Mutating a nanobody against a DUF192 domain-containing protein

The target was a DUF192 domain-containing protein from unclassified Halobacteriales.

Target sequence: MEIVHQESGEPLATTVEIADTRLARARGLMFRQSIPDDDALVLSYDGQSTRRLHMLFVPFDIDAIWLADGVVQATKRLPAWIGHGRAVADTVVELPVGAADGVEPGDHVRLAQTGQSRSSHVQ

Starting nanobody, numbered sequentially rather than by an antibody scheme: EVQLVESGGGLVQPGGSLRLSCAASGRTFSLFAMAWFRQAPGQEREFVAGIFVGDGSTLYADSVRGRFTNSRDNSKNTLYLQMNSLRAEDTAVYYCAALDWDFEYSRNMLGRFAYWGQGTLVTVSS

All structures and effects described here came from computational prediction and may not reflect real binding.

1. The first candidate changed Asp55 to Ala and Leu59 to Asn in CDR2, and Arg107 to Lys in CDR3. One would have expected it to bind far more weakly than the template, the best design so far and here the starting nanobody. No reliable binding mode emerged. Asp55 had formed a salt bridge with target Arg27, and Leu59 had rested against target Phe31, Phe57, Pro59 and Trp81, while Arg107 had no consistent partner. Removing a charge pair and putting a polar amide into a hydrophobic cluster were both plausible costs.

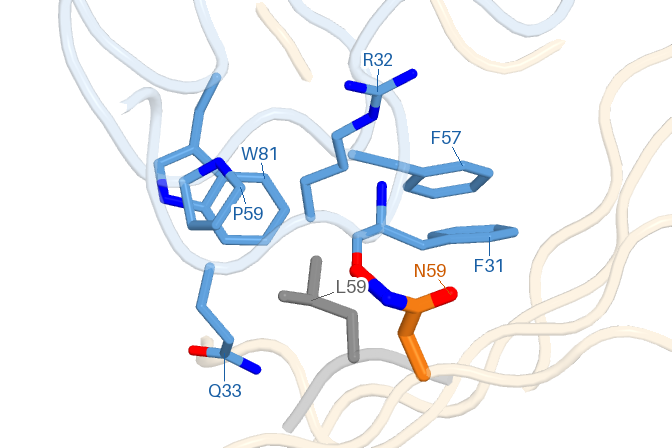
Leu59 to Asn near target Phe31, Phe57, Pro59 and Trp81, with the old side chain gray, the new one orange and target residues blue. Only one of the repeated predictions is pictured each time, with dashes for its possible hydrogen bonds; the text follows the consensus of the predictions, so the two can differ.

2. With Met109 to Leu and Arg112 to Tyr, both in CDR3, the candidate looked in the prediction like a better binder than the template. Leu109 kept methionine's contact with target Trp81 but gave up target Leu56, which Tyr112 touched as arginine had. An aromatic ring may have suited that leucine better than a charged side chain did. Elsewhere, binder Phe52 reached target Leu23 and binder Ser57 met target Phe31, while binder Ala35 left target Phe57. This became the template.

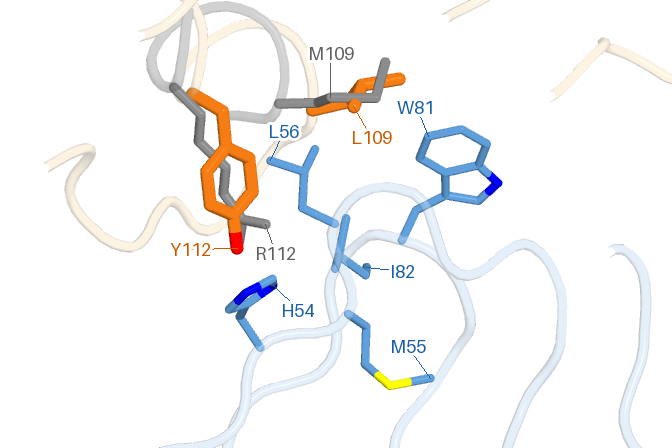
Arg112 to Tyr and Met109 to Leu, with target Leu56, Trp81 and Ile82.

3. Upon mutating Ile51 to Trp in CDR2 and Tyr105 to Asp in CDR3, the complex was predicted to form about as readily as before. Either residue at 51 only grazed target Phe31. Asp105 kept tyrosine's contact with target Arg52, made a salt bridge to it and touched target His84, and binder Phe103 gained a backbone hydrogen bond to the same arginine. The cost of stripping water from charged groups may have offset these gains. The template stayed.

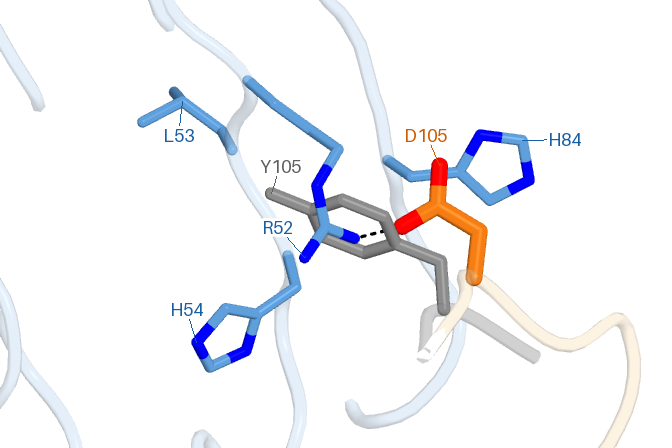
Tyr105 to Asp, with target Arg52 and His84.

4. For Ser57 to Thr in CDR2 with Phe103 to Glu in CDR3, the interface was likely far worse than the template's. The model could not place this nanobody with confidence. Ser57 had hydrogen-bonded to target Arg27 and touched target Phe31, and Phe103 had lain against target His54. Threonine retained a hydroxyl, so exchanging a ring for a carboxylate seemed the harsher change, though neither was tested alone.

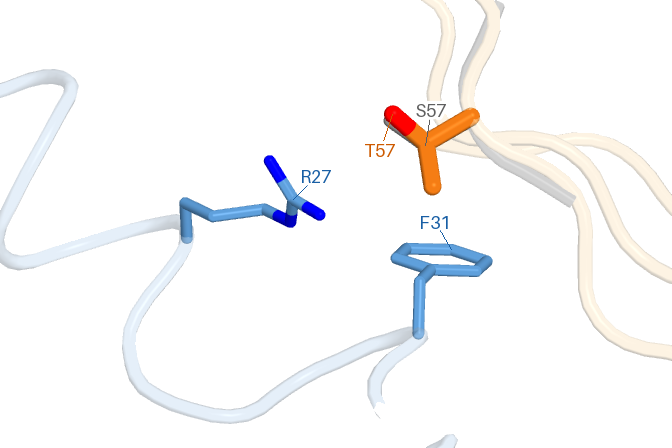
Ser57 to Thr, with target Arg27 and Phe31.

5. Next came Phe52 to Tyr in CDR2 and Phe113 to Asn in CDR3. Much weaker binding than the template's was expected. Tyr52 held target Arg27 and Phe31 but lost Leu23, while Asn113 abandoned target Phe57, probably being too short and polar to replace a ring. The nanobody shifted: its Ala35 and Leu99 met target Phe57, but its Ser57 lost the hydrogen bond to target Arg27 and its Phe103 left target His54.

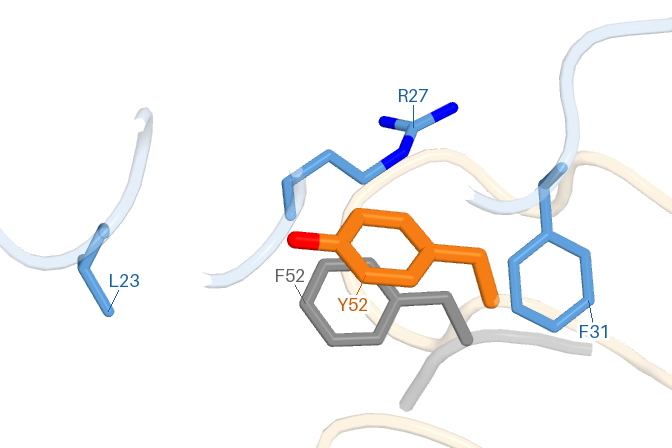
Phe52 to Tyr, with target Leu23, Arg27 and Phe31.

6. The candidate carrying Leu59 to Arg in CDR2 and Phe103 to Leu in CDR3 was modelled as a far poorer binder than the template. It had no dependable placement. Arginine brought a charge to the hydrophobic cluster around target Phe31, Phe57 and Trp81, and leucine removed the flat face that had met target His54. As in candidate 1, a polar residue at 59 accompanied a large decline, again with other changes present.

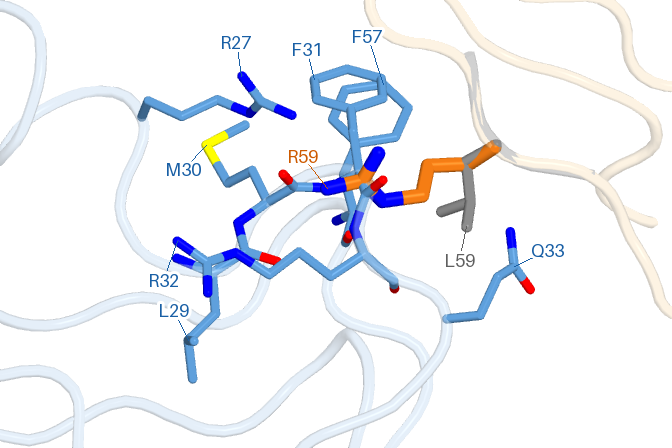
Leu59 to Arg, laid onto the template's pose, with target Arg27, Phe31 and Phe57.

7. After Asp55 to Trp in CDR2 and Arg107 to Ile in CDR3, the complex was predicted to form less readily. Trp55 lost the salt bridge to target Arg27 and found no lasting contact in exchange. Ile107 merely brushed target Ile82, as arginine had. The missing charge pair was therefore the likelier cause, and a larger side chain apparently did not compensate.

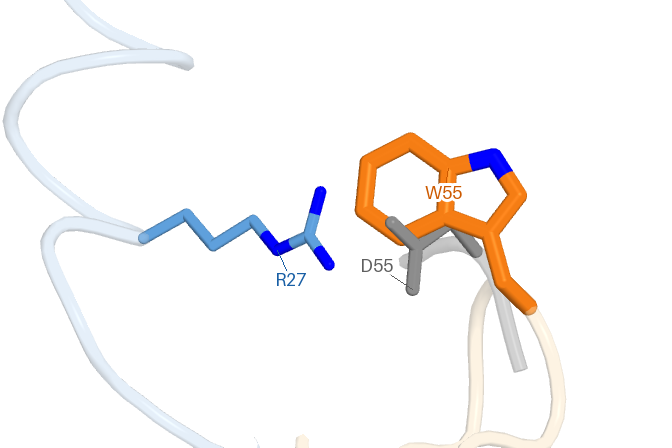
Asp55 to Trp, with target Arg27.

8. This candidate combined Ala33 to Leu in CDR1, Gly54 to Ile in CDR2 and Tyr105 to Phe in CDR3. Its computed interface was better than the template's. Alanine had touched only target Phe57, whereas Leu33 also reached Met30 and Leu56. Ile54 met target Leu23 where glycine had offered no side chain, and Phe105 added target Leu53 and His84 to its contact with Arg52. Binder Phe32 also gained target His54, and binder Tyr112 hydrogen-bonded to the backbone of target Ile82. Fuller nonpolar packing probably helped, though the credit belonged to the three together. This became the template.

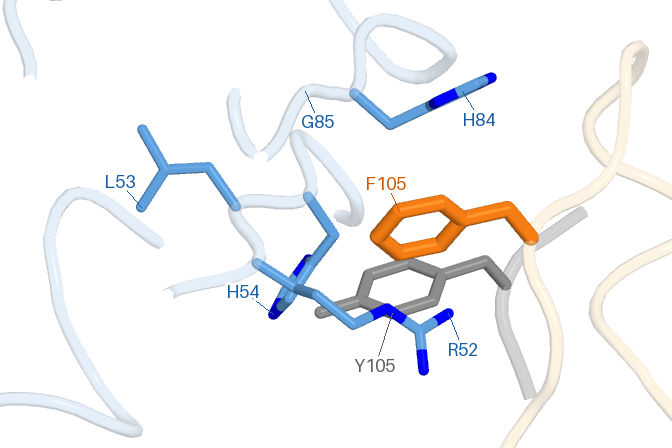
Tyr105 to Phe, with target Arg52, Leu53 and His84.

9. With Phe32 to Val in CDR1, Ser57 to Arg in CDR2 and Tyr112 to Ile in CDR3, one would have expected much weaker binding than the template's. No convincing complex was found. Valine shortened the side chain lying on target Met30 and His54, and arginine put a positive charge where serine had bonded to target Arg27. Isoleucine lacked tyrosine's hydroxyl for the backbone of target Ile82, and its ring for target Leu56. Any of these could have mattered.

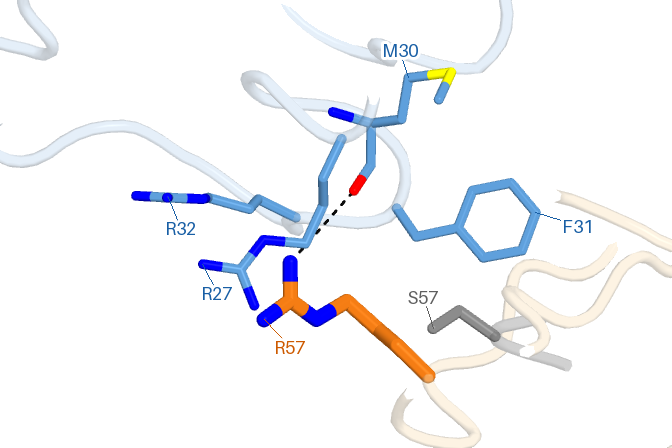
Ser57 to Arg, with target Arg27, Met30 and Phe31.

10. Arg107 to Asp and Gly111 to Ala, both in CDR3, gave what looked like a better binder than the template in the model. Arginine had only skimmed target Ile82, whereas Asp107 hydrogen-bonded to target His84, a natural partner for a short carboxylate. Neither residue at 111 made a regular contact, although alanine might have stiffened the loop. Both mutations were carried forward in the new template.

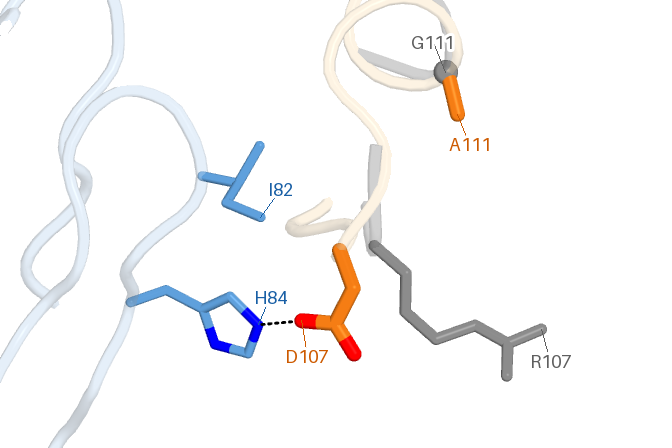
Arg107 to Asp and Gly111 to Ala, with target Ile82 and His84.

11. Upon changing Leu33 to Ser in CDR1 and Gly50 to Phe in CDR2, the complex was expected to form far less readily. Its geometry was left uncertain. Serine was too small and polar to reproduce leucine's packing against target Met30, Leu56 and Phe57. Gly50 had sat just within reach of target Phe31 and Phe57, so a phenyl ring there may have lacked room.

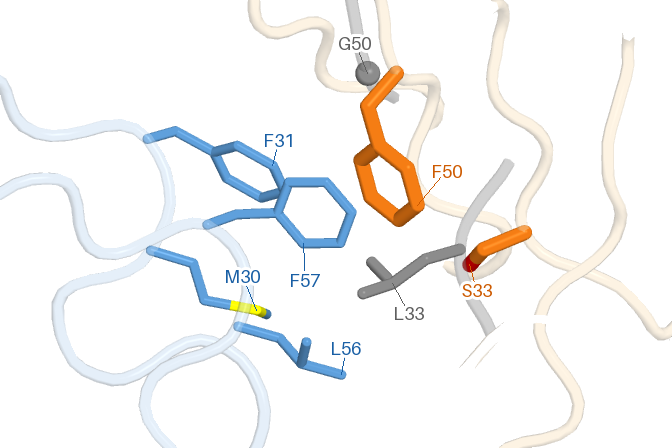
Leu33 to Ser and Gly50 to Phe, with target Met30, Phe31, Leu56 and Phe57.

12. For Phe52 to Tyr in CDR2 with Phe105 to Tyr in CDR3, the interface was likely about equal to the template's. Tyr52 kept target Arg27, Met30 and Phe31 but lost Leu23, and Tyr105 traded target Leu53 for His54 while keeping Arg52 and His84. Binder Leu33 gained target Phe31, while binder Phe32 left target His54 and binder Ile54 left target Leu23. Both hydroxyls seemed tolerated, which pointed toward Asn113 as the main liability in candidate 5. The template was retained.

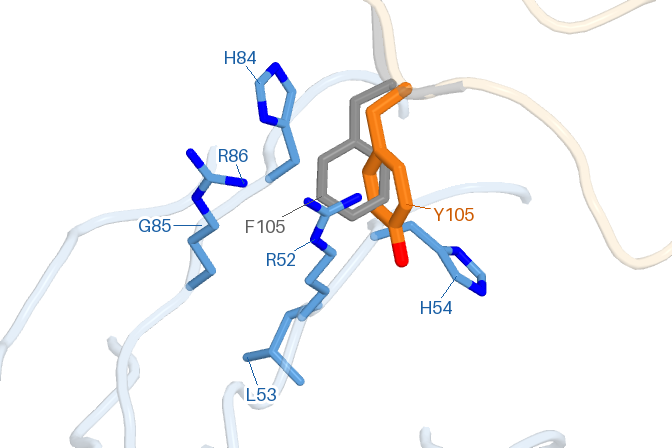
Phe105 to Tyr, with target Arg52, Leu53, His54 and His84.

13. Leu33 to Gln in CDR1 was paired with Phe113 to Leu in CDR3. The expectation was far weaker binding than the template's, and the model settled on no trustworthy arrangement. Both original residues had touched target Phe57, with Leu33 also covering target Met30 and Leu56. A polar amide and a smaller, nonaromatic side chain may together have undermined the packing around that target ring.

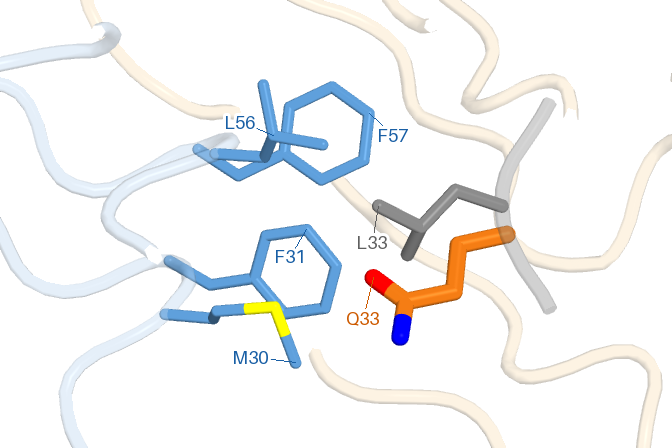
Leu33 to Gln, with target Met30, Leu56 and Phe57.

14. Combining Phe52 to Tyr in CDR2 with Asp107 to Glu in CDR3 gave a predicted binder worse than the template. As in candidate 12, both Tyr52 and binder Ile54 lost target Leu23. Glu107 kept the hydrogen bond to target His84 and also packed against it, so the contacts did not readily explain the decline. Because Tyr52 had been tolerated in candidate 12, glutamate's extra length and flexibility were a possible cause.

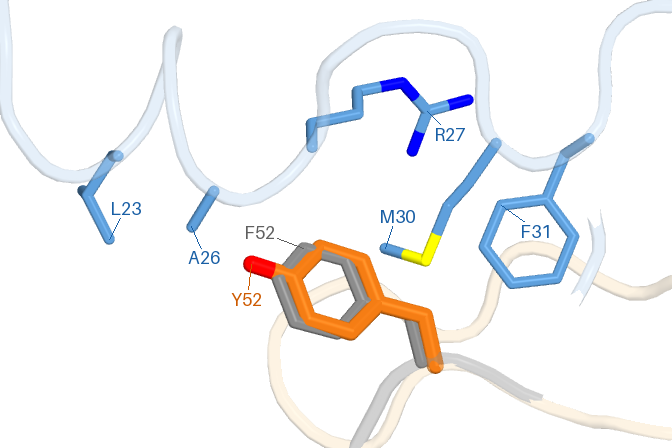
Phe52 to Tyr, with target Leu23, Arg27, Met30 and Phe31.

15. With Phe32 to Trp in CDR1, plus Phe103 to Leu and Phe105 to Gln in CDR3, the modelled complex formed much less readily. Trp32 touched target Leu23 instead of Met30 and His54. Leu103 kept target His54 but lost Leu56, and Gln105 bonded to the backbone of target Leu53 and kept His84 but left Arg52. Binder Leu33 also exchanged target Leu56 for Phe31. One hydrogen bond apparently could not repay the thinner packing around target His54 and Leu56.

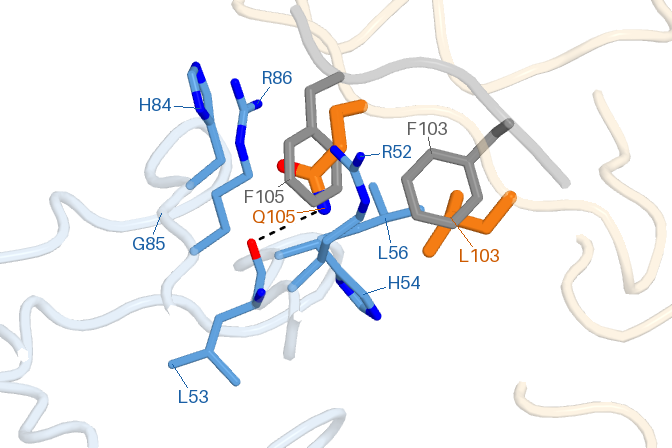
Phe105 to Gln and Phe103 to Leu, with target Arg52, Leu53, His54, Leu56 and His84.

16. Asp107 to Arg and Tyr112 to Arg restored two starting CDR3 residues, and the interface was likely far worse than the template's. No credible docking resulted. The mutations removed the side chains that had hydrogen-bonded to target His84 and the backbone of target Ile82. Yet the starting nanobody had docked with both arginines, so these losses did not fully explain the size of the effect.

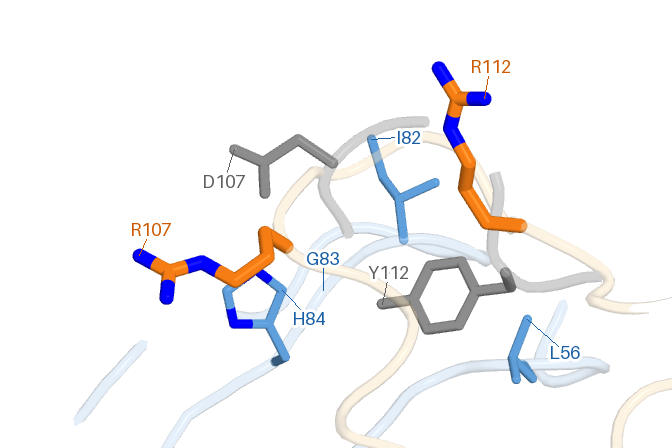
Tyr112 to Arg and Asp107 to Arg, laid onto the template's pose, with target Leu56, Ile82 and His84.

17. This candidate changed Phe32 to Tyr and Leu33 to Ala in CDR1, and Ile54 to Gly in CDR2. One would have expected weaker binding than the template's. Tyr32 kept target Met30 and hydrogen-bonded to target His54 and the backbone of target Ala26. However, Ala33 retained only target Phe57, and Gly54 scarcely reached target Leu23. Binder Leu99 and Phe113 met target Leu56 as binder Phe103 left it. The lost hydrophobic bulk seemed to outweigh the new bonds, consistent with candidate 8.

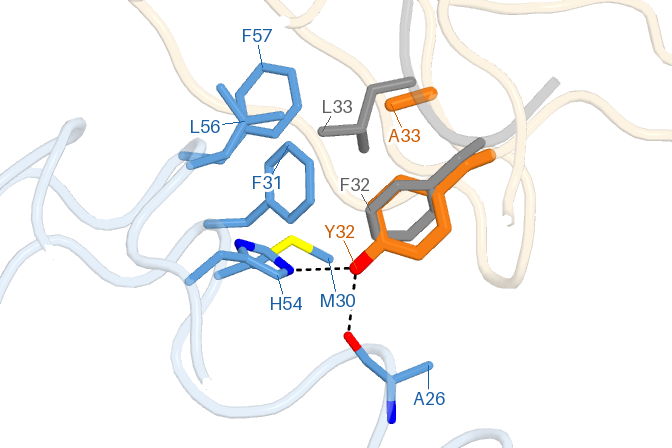
Phe32 to Tyr and Leu33 to Ala, with target Ala26, Met30, His54, Leu56 and Phe57.

The best design was candidate 10, which accumulated Ala33 to Leu, Gly54 to Ile, Tyr105 to Phe, Arg107 to Asp, Met109 to Leu, Gly111 to Ala and Arg112 to Tyr. It was predicted to bind far better than the starting nanobody, with a confidently modelled interface.

Final sequence: EVQLVESGGGLVQPGGSLRLSCAASGRTFSLFLMAWFRQAPGQEREFVAGIFVIDGSTLYADSVRGRFTNSRDNSKNTLYLQMNSLRAEDTAVYYCAALDWDFEFSDNLLAYFAYWGQGTLVTVSS

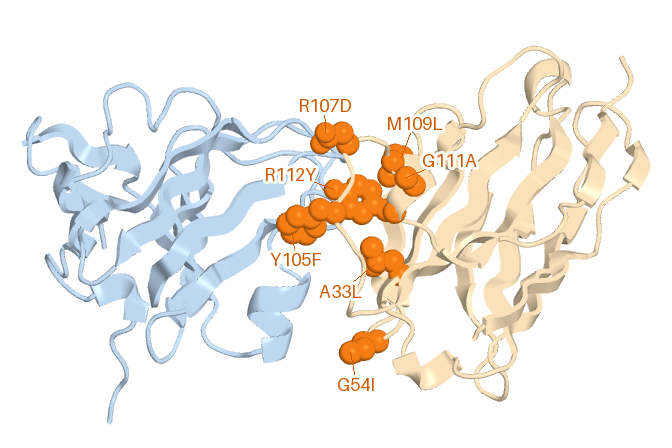
The whole final complex, with the target pale blue, the binder pale orange and the side chains that differ from the start as orange spheres.

The predictions favored broad hydrophobic cover of target Met30, Phe31, Leu56, Phe57 and Trp81. The binder supplied it through leucines at 33, 59 and 109 and aromatic rings at 32, 52, 103, 112, 113 and framework position 47, with Ile54 extending to target Leu23. Polar contacts complemented this packing: binder Asp55 and Ser57 with target Arg27, Asp107 with target His84, and Tyr112 with the backbone of target Ile82. Position 105 seemed more permissive, with Phe, Tyr and Asp each appearing in candidates that matched or beat their templates.

The predictions disfavored candidates with polar residues at binder positions 33, 59 or 113, no ring at 103 or 112, no acid at 55, or bulk at 50 or 57. Since mutations always came in groups, these preferences remained inferences. Overall, the model favored filling nonpolar gaps while preserving existing polar partners, and new hydrogen bonds did not appear to make up for lost packing.